# Antibody Fv recognition of Sequestosome-1

The target is Sequestosome-1: GPHMSLTVKAYLLGKEDAAREIRRFSFCCSPEPEAEAEAAAGPGPCERLLSRVAALFPALRPGGFQAHYRAERGDLVAFSSDEELTMAMSYVKDDIFRIYIKEK

The starting Fv, numbered sequentially along each chain (H: heavy, L: light; target residues carry no prefix): VH: QITLKESGPTLVKPTQTLTLTCTFSGFSMSTPGMMISWIRQPPGKALEWLASIFRSDLKANNPSLKSRLTVTKDTSKNQVVLTMTNMDPVDTATYYCARSNVRRILFVPFPIWGQGTLVTVSS VL: DIQMTQSPSSLSTSVGDRVTITCRASQDIFKVLAWYQQKPGKAPKLLIYAASYLRSGVASRFSGSGSGTDFTFTISSLQPEDVATYFCQQGFRFPLTFGQGTKLEIK

Predicted structure:
């Protein structure tokens, strides 16, 4: 069936929000019917995305960081749920989803 | 079974505020990924998305109408409420509430709709 | 905002004919497009999501295809009960937007 893949560009931020490390990866967002989504066990897309981030950045531990997207006015807006990730998708540009990671 | 039903006035005078309630059953506002939206359709015309509210109370409003729209929820009553100020005859439309679940899908289709309620704005 | 433009605005054809309706997005929406059927006095019914996924319980004569900005909805063999207005909808970005609709009639 059809797969939806999104290029993610993840910026690990350090002092004064300067990027310490940048990683790119593909993130798959395959759709499922509404009823199956409600019955599904297992992680949602946000948990899957953040797990991928934790696996790709040696400095990060699961739960030890906060992901952000850059909103219309340039503000970094935190996201940690599937609902917040859905809103973040409105800020994808040029087929690249840019996220900004701060260590806790 | 999941159901949604719109309720509220069917006739509103120009300049008045419209309040519509979406009452739902067969699921909880605490369901992960749940989102309720308001969508309207003027007679014979296209559907227009108005506003959405998520389980988390995150909200999105149509920017062309955002100063007129307020969406809230009452989890204990299984209700979502739309308030739209300064009604005008061009706002005459059938108003629907609809449900999406974004837990497994990062896009917003509407698999479940209420029956709709016609709101006429007239003197 | 992402504008959705459907073509044609109306279509009249015969039972058994193949029907093709197109939808164009003003910017890339990947495959994040849904198709709805709406009969008079009724709420829209979701037929197809993610451009090509047929919703459970929807007849197999309905199909969709496309990616990016250009999308096609097809009824392989028109049936009398398919008389309705058909709408596309992008679900990729807020504000969510719908096409203007295609009214389908039988000659």
């Amino acid at each position: 069936g059809p797969h939806m893949s999104l290029t993610v560009k993840a910026y690990l931020l350090g002092k004064e929000d300067a990027a310490r490390e940048i990683r790119r990866f593909s993130f798959c967002c395959s759709p499922e019917p509404e009823a199956e989504a409600e019955a599904a066990a297992g992680p949602g897309p946000c948990e899957r995305l953040l797990s991928r981030v934790a696996a790709l950045f040696p400095a990060l531990r699961p739960g030890g960081f906060q992901a952000h997207y850059r909103a219309e006015r340039g503000d970094l807006v935190a996201f940690s749920s599937d609902e917040e990730l859905t809103m973040a998708m409105s800020y994808v540009k040029d087929d690249i989803f840019r996220i900004y990671i701060k260590e806790k | 079974q999941i159901t949604l039903k719109e309720s509220g006035p069917t006739l509103v005078k120009p300049t008045q505020t419209l309040t519509l309630t979406c009452t739902f059953s067969g699921f909880s506002m605490s369901t992960p990924g749940m989102m309720i939206s308001w969508i309207r359709q003027p007679p014979g015309k296209a559907l227009e998305w108005l506003a959405s509210i998520f389980r988390s109370d995150l909200k999105a409003n149509n920017p062309s109408l955002k100063s007129r729209l307020t969406v809230t929820k009452d989890t204990s009553k299984n209700q979502v409420v739309l308030t739209m100020t300064n009604m005008d005859p061009v706002d005459t439309a059938t108003y629907y509430c609809a449900r999406s679940n974004v837990r497994r899908i990062l896009f917003v289709p509407f698999p479940i709709w209420g029956q709709g309620t016609l709101v006429t704005v007239s003197s | 905002d992402i504008q959705m433009t459907q073509s044609p605005s109306s279509l009249s054809t015969s039972v058994g004919d193949r029907v093709t309706i197109t939808c164009r997005a003003s910017q890339d929406i990947f495959k994040v497009l849904a198709w709805y059927q709406q009969k008079p006095g009724k709420a829209p019914k979701l037929l197809i999501y993610a451009a090509s996924y047929l919703r459970s319980g929807v007849a197999s004569r309905f199909s969709g295809s496309g990616s990016g900005t250009d999308f096609t909805f097809t009824i392989s063999s028109l049936q009398p009960e398919d008389v309705a207005t058909y709408f596309c909808q992008q679900g990729f970005r807020f504000p969510l937007t719908f096409g203007q609709g295609t009214k389908l009639e039988i000659k």

Nothing here has been measured in an assay; all structures and effects on binding are a model's predictions.

## Around the target's P31–E38 stretch

The first mutant, H:I105->S/L:Y49->L, is predicted to boost binding over the starting Fv. In CDR-H3, H:I105 rests against P31 and E32, whereas serine only grazes that loop. The framework residue L:Y49 covers P31, E32 and P33, and leucine keeps P33 alone. Less bulk may suit this loop, although neither replacement can be credited separately. Both are carried forward into the reference, the best design so far, on which each new mutant is built and against which it is judged.

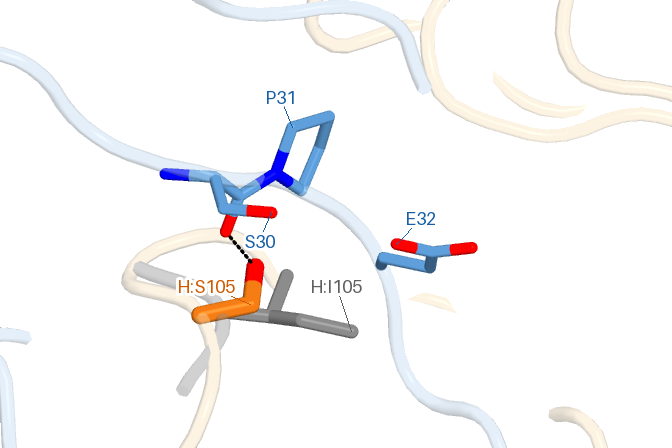
H:I105->S beside S30, P31 and E32, with the old side chain gray, the new one orange and target residues blue. Throughout, dashed lines are the polar contacts of just the one model drawn; a bond that most other predictions lack is treated as absent in the text.

With H:R104->I in CDR-H3, the modelled interface deteriorates. Arginine lies against A37 in the reference, and isoleucine touches E32 and P33 as well. The wider contact probably fails to make up for removing a positive charge from a glutamate-rich neighborhood, and arginine stays.

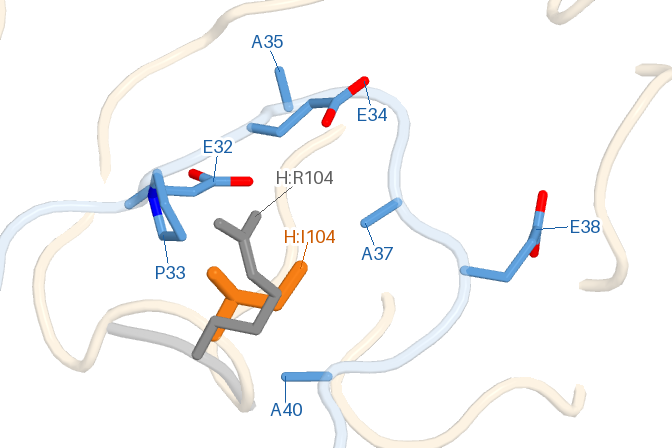
H:R104->I with nearby target residues, including E32, P33 and A37.

H:R99->H/L:F94->H is predicted to be damaging. In CDR-H3, H:R99 forms a salt bridge with E38, while the shorter, mostly neutral histidine finds no lasting partner. In CDR-L3, L:H94 keeps the backbone hydrogen bond to S90 but gives up phenylalanine's packing against M87. The hydrogen bonds from H:S56 to E83 also disappear. Either replacement could be responsible, and neither is kept.

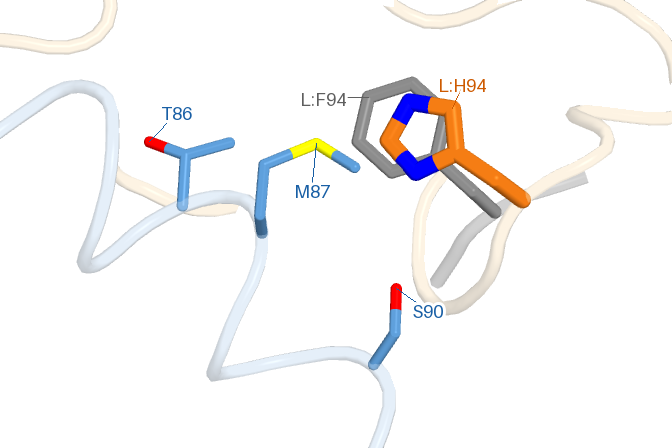
L:F94->H beside target residues T86, M87 and S90.

The light-chain pair L:Y53->L/L:F94->V is predicted to diminish binding and is set aside. In CDR-L2, leucine retains tyrosine's contact with P2 and adds P31. Valine, however, loses both the M87 packing and the S90 hydrogen bond, and H:S56 again releases E83. The contacts suggest that valine is the costlier change, though it is not tested alone.

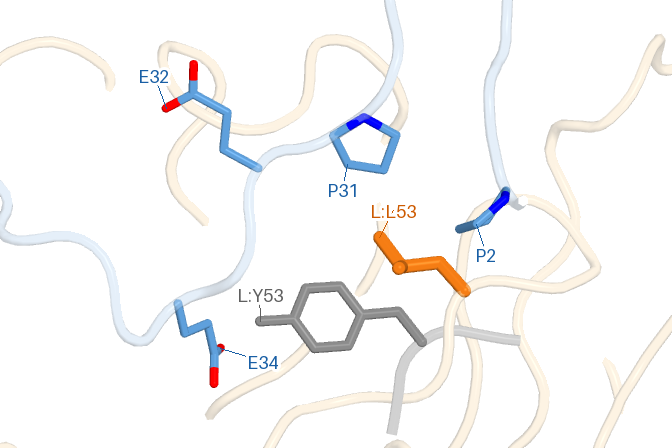
L:Y53->L beside target residues P2, P31, E32 and E34.

## The heavy-chain loops at E83

H:F54->N/H:P109->L is predicted to be severely damaging, leaving the reference unchanged. The ring of H:F54 in CDR-H2 lies against E83 and M87, while H:P109 in CDR-H3 has no persistent target contact. The mutant cannot be placed reliably on the target, so its contacts are unknown. Loss of an aromatic surface and loss of proline's restraint on loop shape are both tentative explanations.

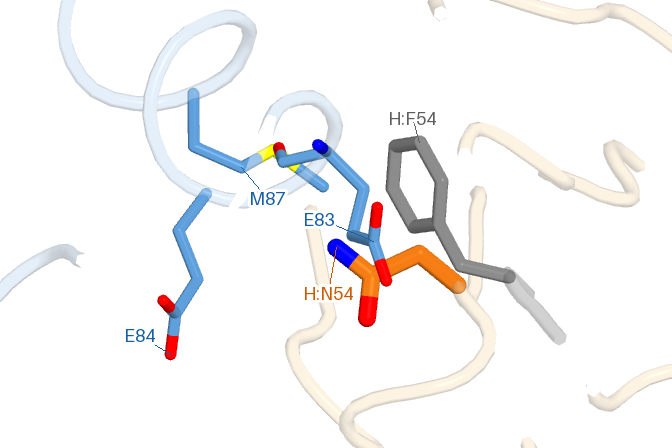
H:F54->N with target residues E83, E84 and M87.

The single replacement H:G33->L in CDR-H1 is predicted to diminish binding. The glycine backbone makes a hydrogen bond to E83, whereas leucine merely brushes D82 and E83. Having no side chain plausibly lets the main chain approach closely enough to bond, and glycine is retained.

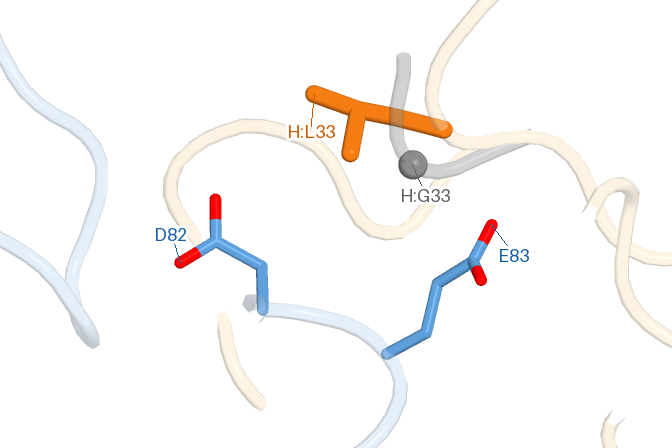
H:G33->L beside target residues D82 and E83.

For H:P32->K/H:V102->H, the modelled interface deteriorates, and the pair is dropped. In CDR-H1, proline's faint contact with E83 gives way to a lysine that finds no steady partner despite the acids nearby, and neighboring H:G33 loses its bond to E83. In CDR-H3, valine spans E83 and T86, while histidine shifts to D82 and E83. Local fit seems to matter more here than added basic groups.

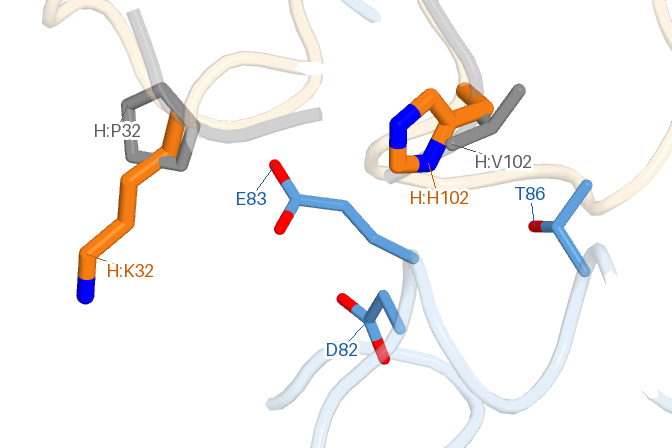
H:V102->H and H:P32->K near target residues D82, E83 and T86.

H:V102->N/L:L49->V is also predicted to be damaging, so the reference stands. Asparagine trades valine's packing on E83 and T86 for a marginal touch of T86, and the shortened framework residue no longer reaches P33. Both replacements of H:V102 reduce its contact with T86, which hints at a preference for a compact nonpolar side chain, but each comes with a second change.

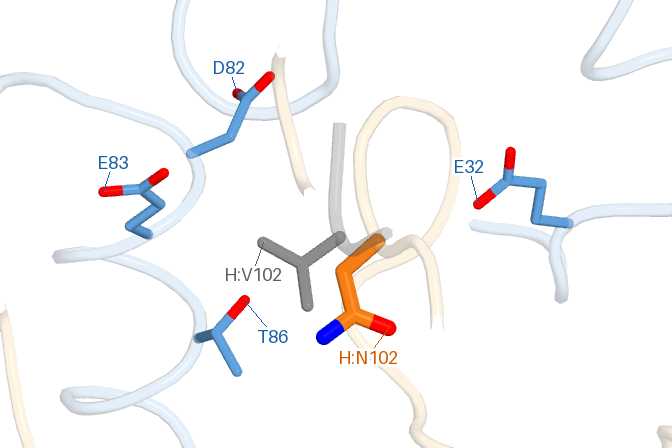
H:V102->N with target residues E32, D82, E83 and T86.

## The D82–S90 helix and its flanks

L:R93->K in CDR-L3 is predicted to be advantageous and joins the reference. Arginine hydrogen-bonds to the backbones of S90 and V92. Lysine keeps the V92 bond, the packing against S90 and the positive charge. The gain belongs to this replacement alone, but the contacts do not explain it.

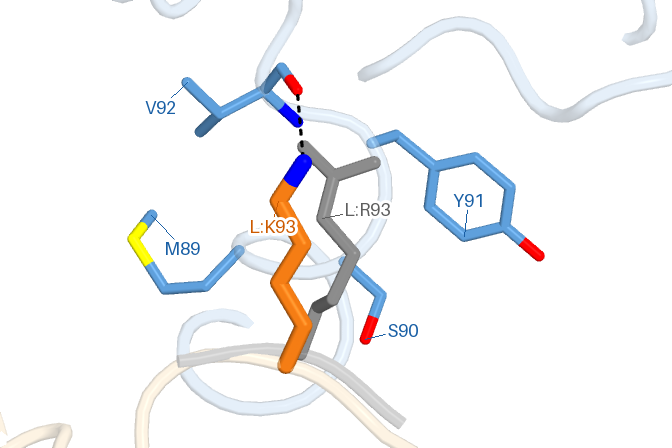
L:R93->K beside target residues M89, S90, Y91 and V92.

H:L58->V/H:P111->R is predicted to diminish binding and is not adopted. In CDR-H2, H:L58 covers E83, E84 and M87; the shorter valine reaches only M87, and H:S56 loses its bonds to E83. In CDR-H3, arginine exchanges proline's packing on E34 for a salt bridge with E36, while H:R103 gains one with D82. These ion pairs apparently do not offset the contacts surrendered.

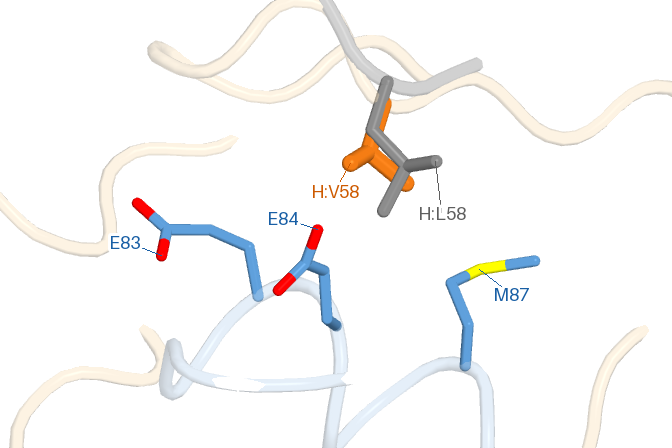
H:L58->V beside target residues E83, E84 and M87.

With H:T31->I/L:F30->Y, the modelled interface deteriorates. Isoleucine in CDR-H1 loses threonine's contact with E38. In CDR-L1, L:F30 sits against M4, L6 and D95, and tyrosine gains a hydrogen bond to D95 but leaves L6. Such a bond competes with water and may be worth less than the lost packing. Neither replacement goes forward.

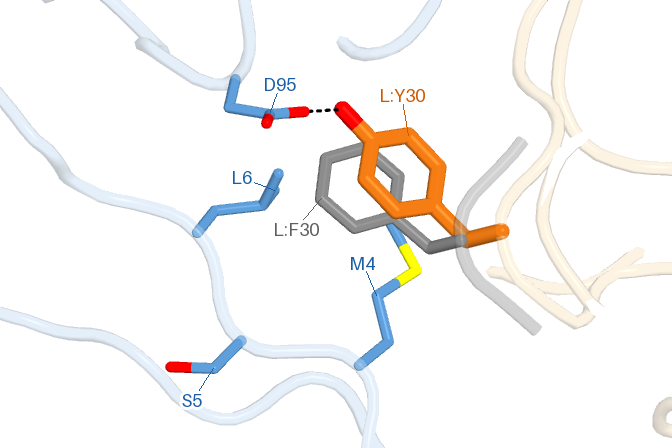
L:F30->Y beside target residues M4, S5, L6 and D95.

H:L58->Y/H:N101->R is predicted to diminish binding sharply and is discarded. Tyrosine packs and hydrogen-bonds with E84 but abandons E83 and M87, and the H:S56 bonds vanish again. In CDR-H3, arginine keeps neither the backbone bond to E34 nor the A37 contact of H:N101. Both a smaller and a larger residue at H:58 thus accompany a disturbed E83 site, suggesting that leucine's shape suits it.

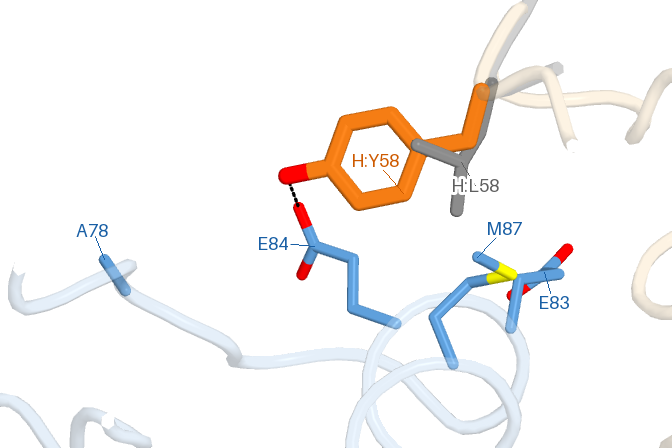
H:L58->Y with target residues A78, E83, E84 and M87.

H:R103->A/L:F94->L is predicted to be highly damaging, and the reference is retained. Arginine and alanine at this CDR-H3 position both only skim the target around P45 and D82. Leucine preserves the M87 packing and S90 bond of L:F94, although H:F54 slips off M87. These modest shifts do not account for so large an effect; the loss of a positive charge near D82 may contribute.

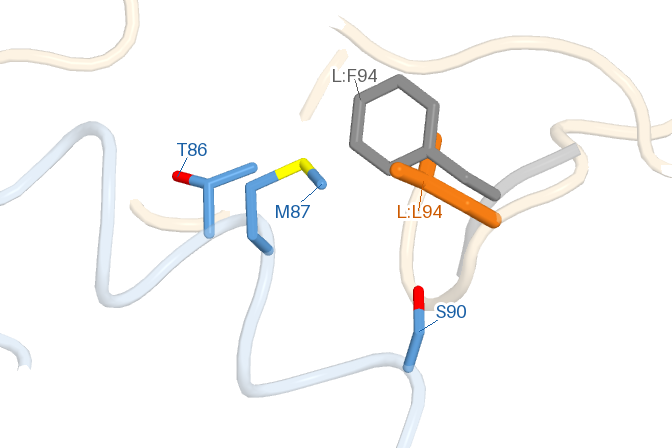
L:F94->L beside target residues T86, M87 and S90.

Under L:S52->H/L:F94->D, the modelled interface deteriorates markedly, and both replacements are left behind. In CDR-L2, serine has no steady contact and histidine scarcely reaches P2. Aspartate forfeits the M87 packing and S90 bond, and H:S56 parts from E83. A carboxylate is probably a poor substitute for a ring beside methionine, especially on an acidic helix.

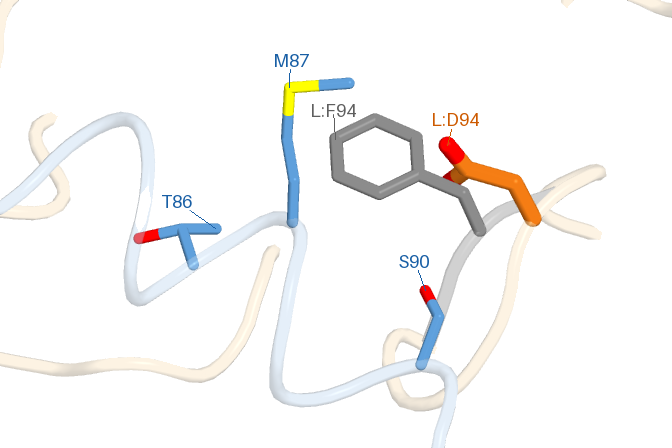
L:F94->D beside target residues T86, M87 and S90.

H:L106->P/L:K31->T is predicted to boost binding, and the mutant becomes the reference. In CDR-H3, leucine contacts P45, L85 and M89. Proline keeps P45 and L85, adds C29 and makes a backbone hydrogen bond to T86, while M89 gains H:F107 as a partner and loses L:F92. In CDR-L1, lysine's contact with P2 gives way to threonine's light touch on M4. Proline may hold the loop in a favorable shape, though its share of the gain is not isolated.

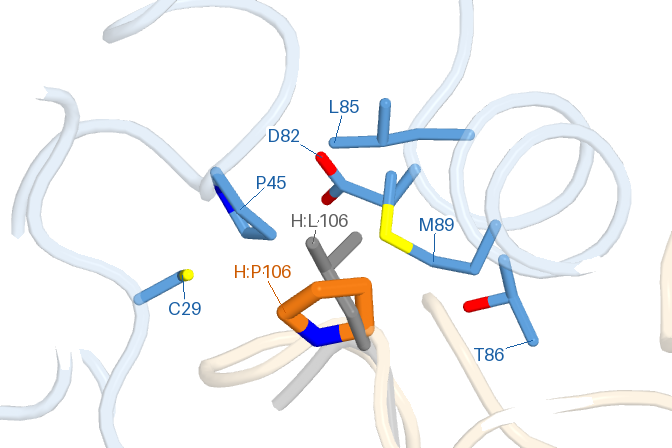
H:L106->P among target residues including C29, P45, L85, T86 and M89.

## The interface as a whole

The best design overall carries H:I105->S/H:L106->P/L:K31->T/L:Y49->L/L:R93->K. Its interface is modelled with confidence and is predicted to be far better than that of the starting Fv.

Its sequence is: VH: QITLKESGPTLVKPTQTLTLTCTFSGFSMSTPGMMISWIRQPPGKALEWLASIFRSDLKANNPSLKSRLTVTKDTSKNQVVLTMTNMDPVDTATYYCARSNVRRSPFVPFPIWGQGTLVTVSS VL: DIQMTQSPSSLSTSVGDRVTITCRASQDIFTVLAWYQQKPGKAPKLLILAASYLRSGVASRFSGSGSGTDFTFTISSLQPEDVATYFCQQGFKFPLTFGQGTKLEIK

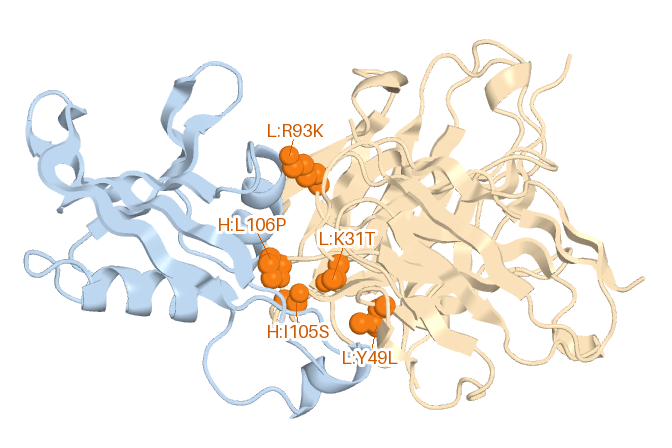
The whole final complex, with the target pale blue, the binder pale orange and side chains that differ from the start as orange spheres.

The predictions favor a binder that covers the target's D82–S90 helix with closely fitted nonpolar side chains: aromatic rings at H:54 and L:94, leucine at H:58 and valine at H:102. Hydrogen bonds from H:S56 to E83, and from the backbones of H:P106 and L:F94 to T86 and S90, accompany this packing. Alongside it, H:P106, H:F107 and L:F30 cover hydrophobic residues including M4, L6, C29, L85 and M89.

The favored designs keep arginines at H:99, H:103 and H:104 facing acidic residues, lysine at L:93, glycine at H:33, and modest bulk at H:105 and L:49 near the P31 loop. Because most replacements come in pairs, the evidence is most direct for H:G33, H:R104 and L:K93. The predictions argue against crowding E83, stripping positive charge from CDR-H3, replacing the phenylalanines beside M87, or giving up fitted packing for a new hydrogen bond or salt bridge.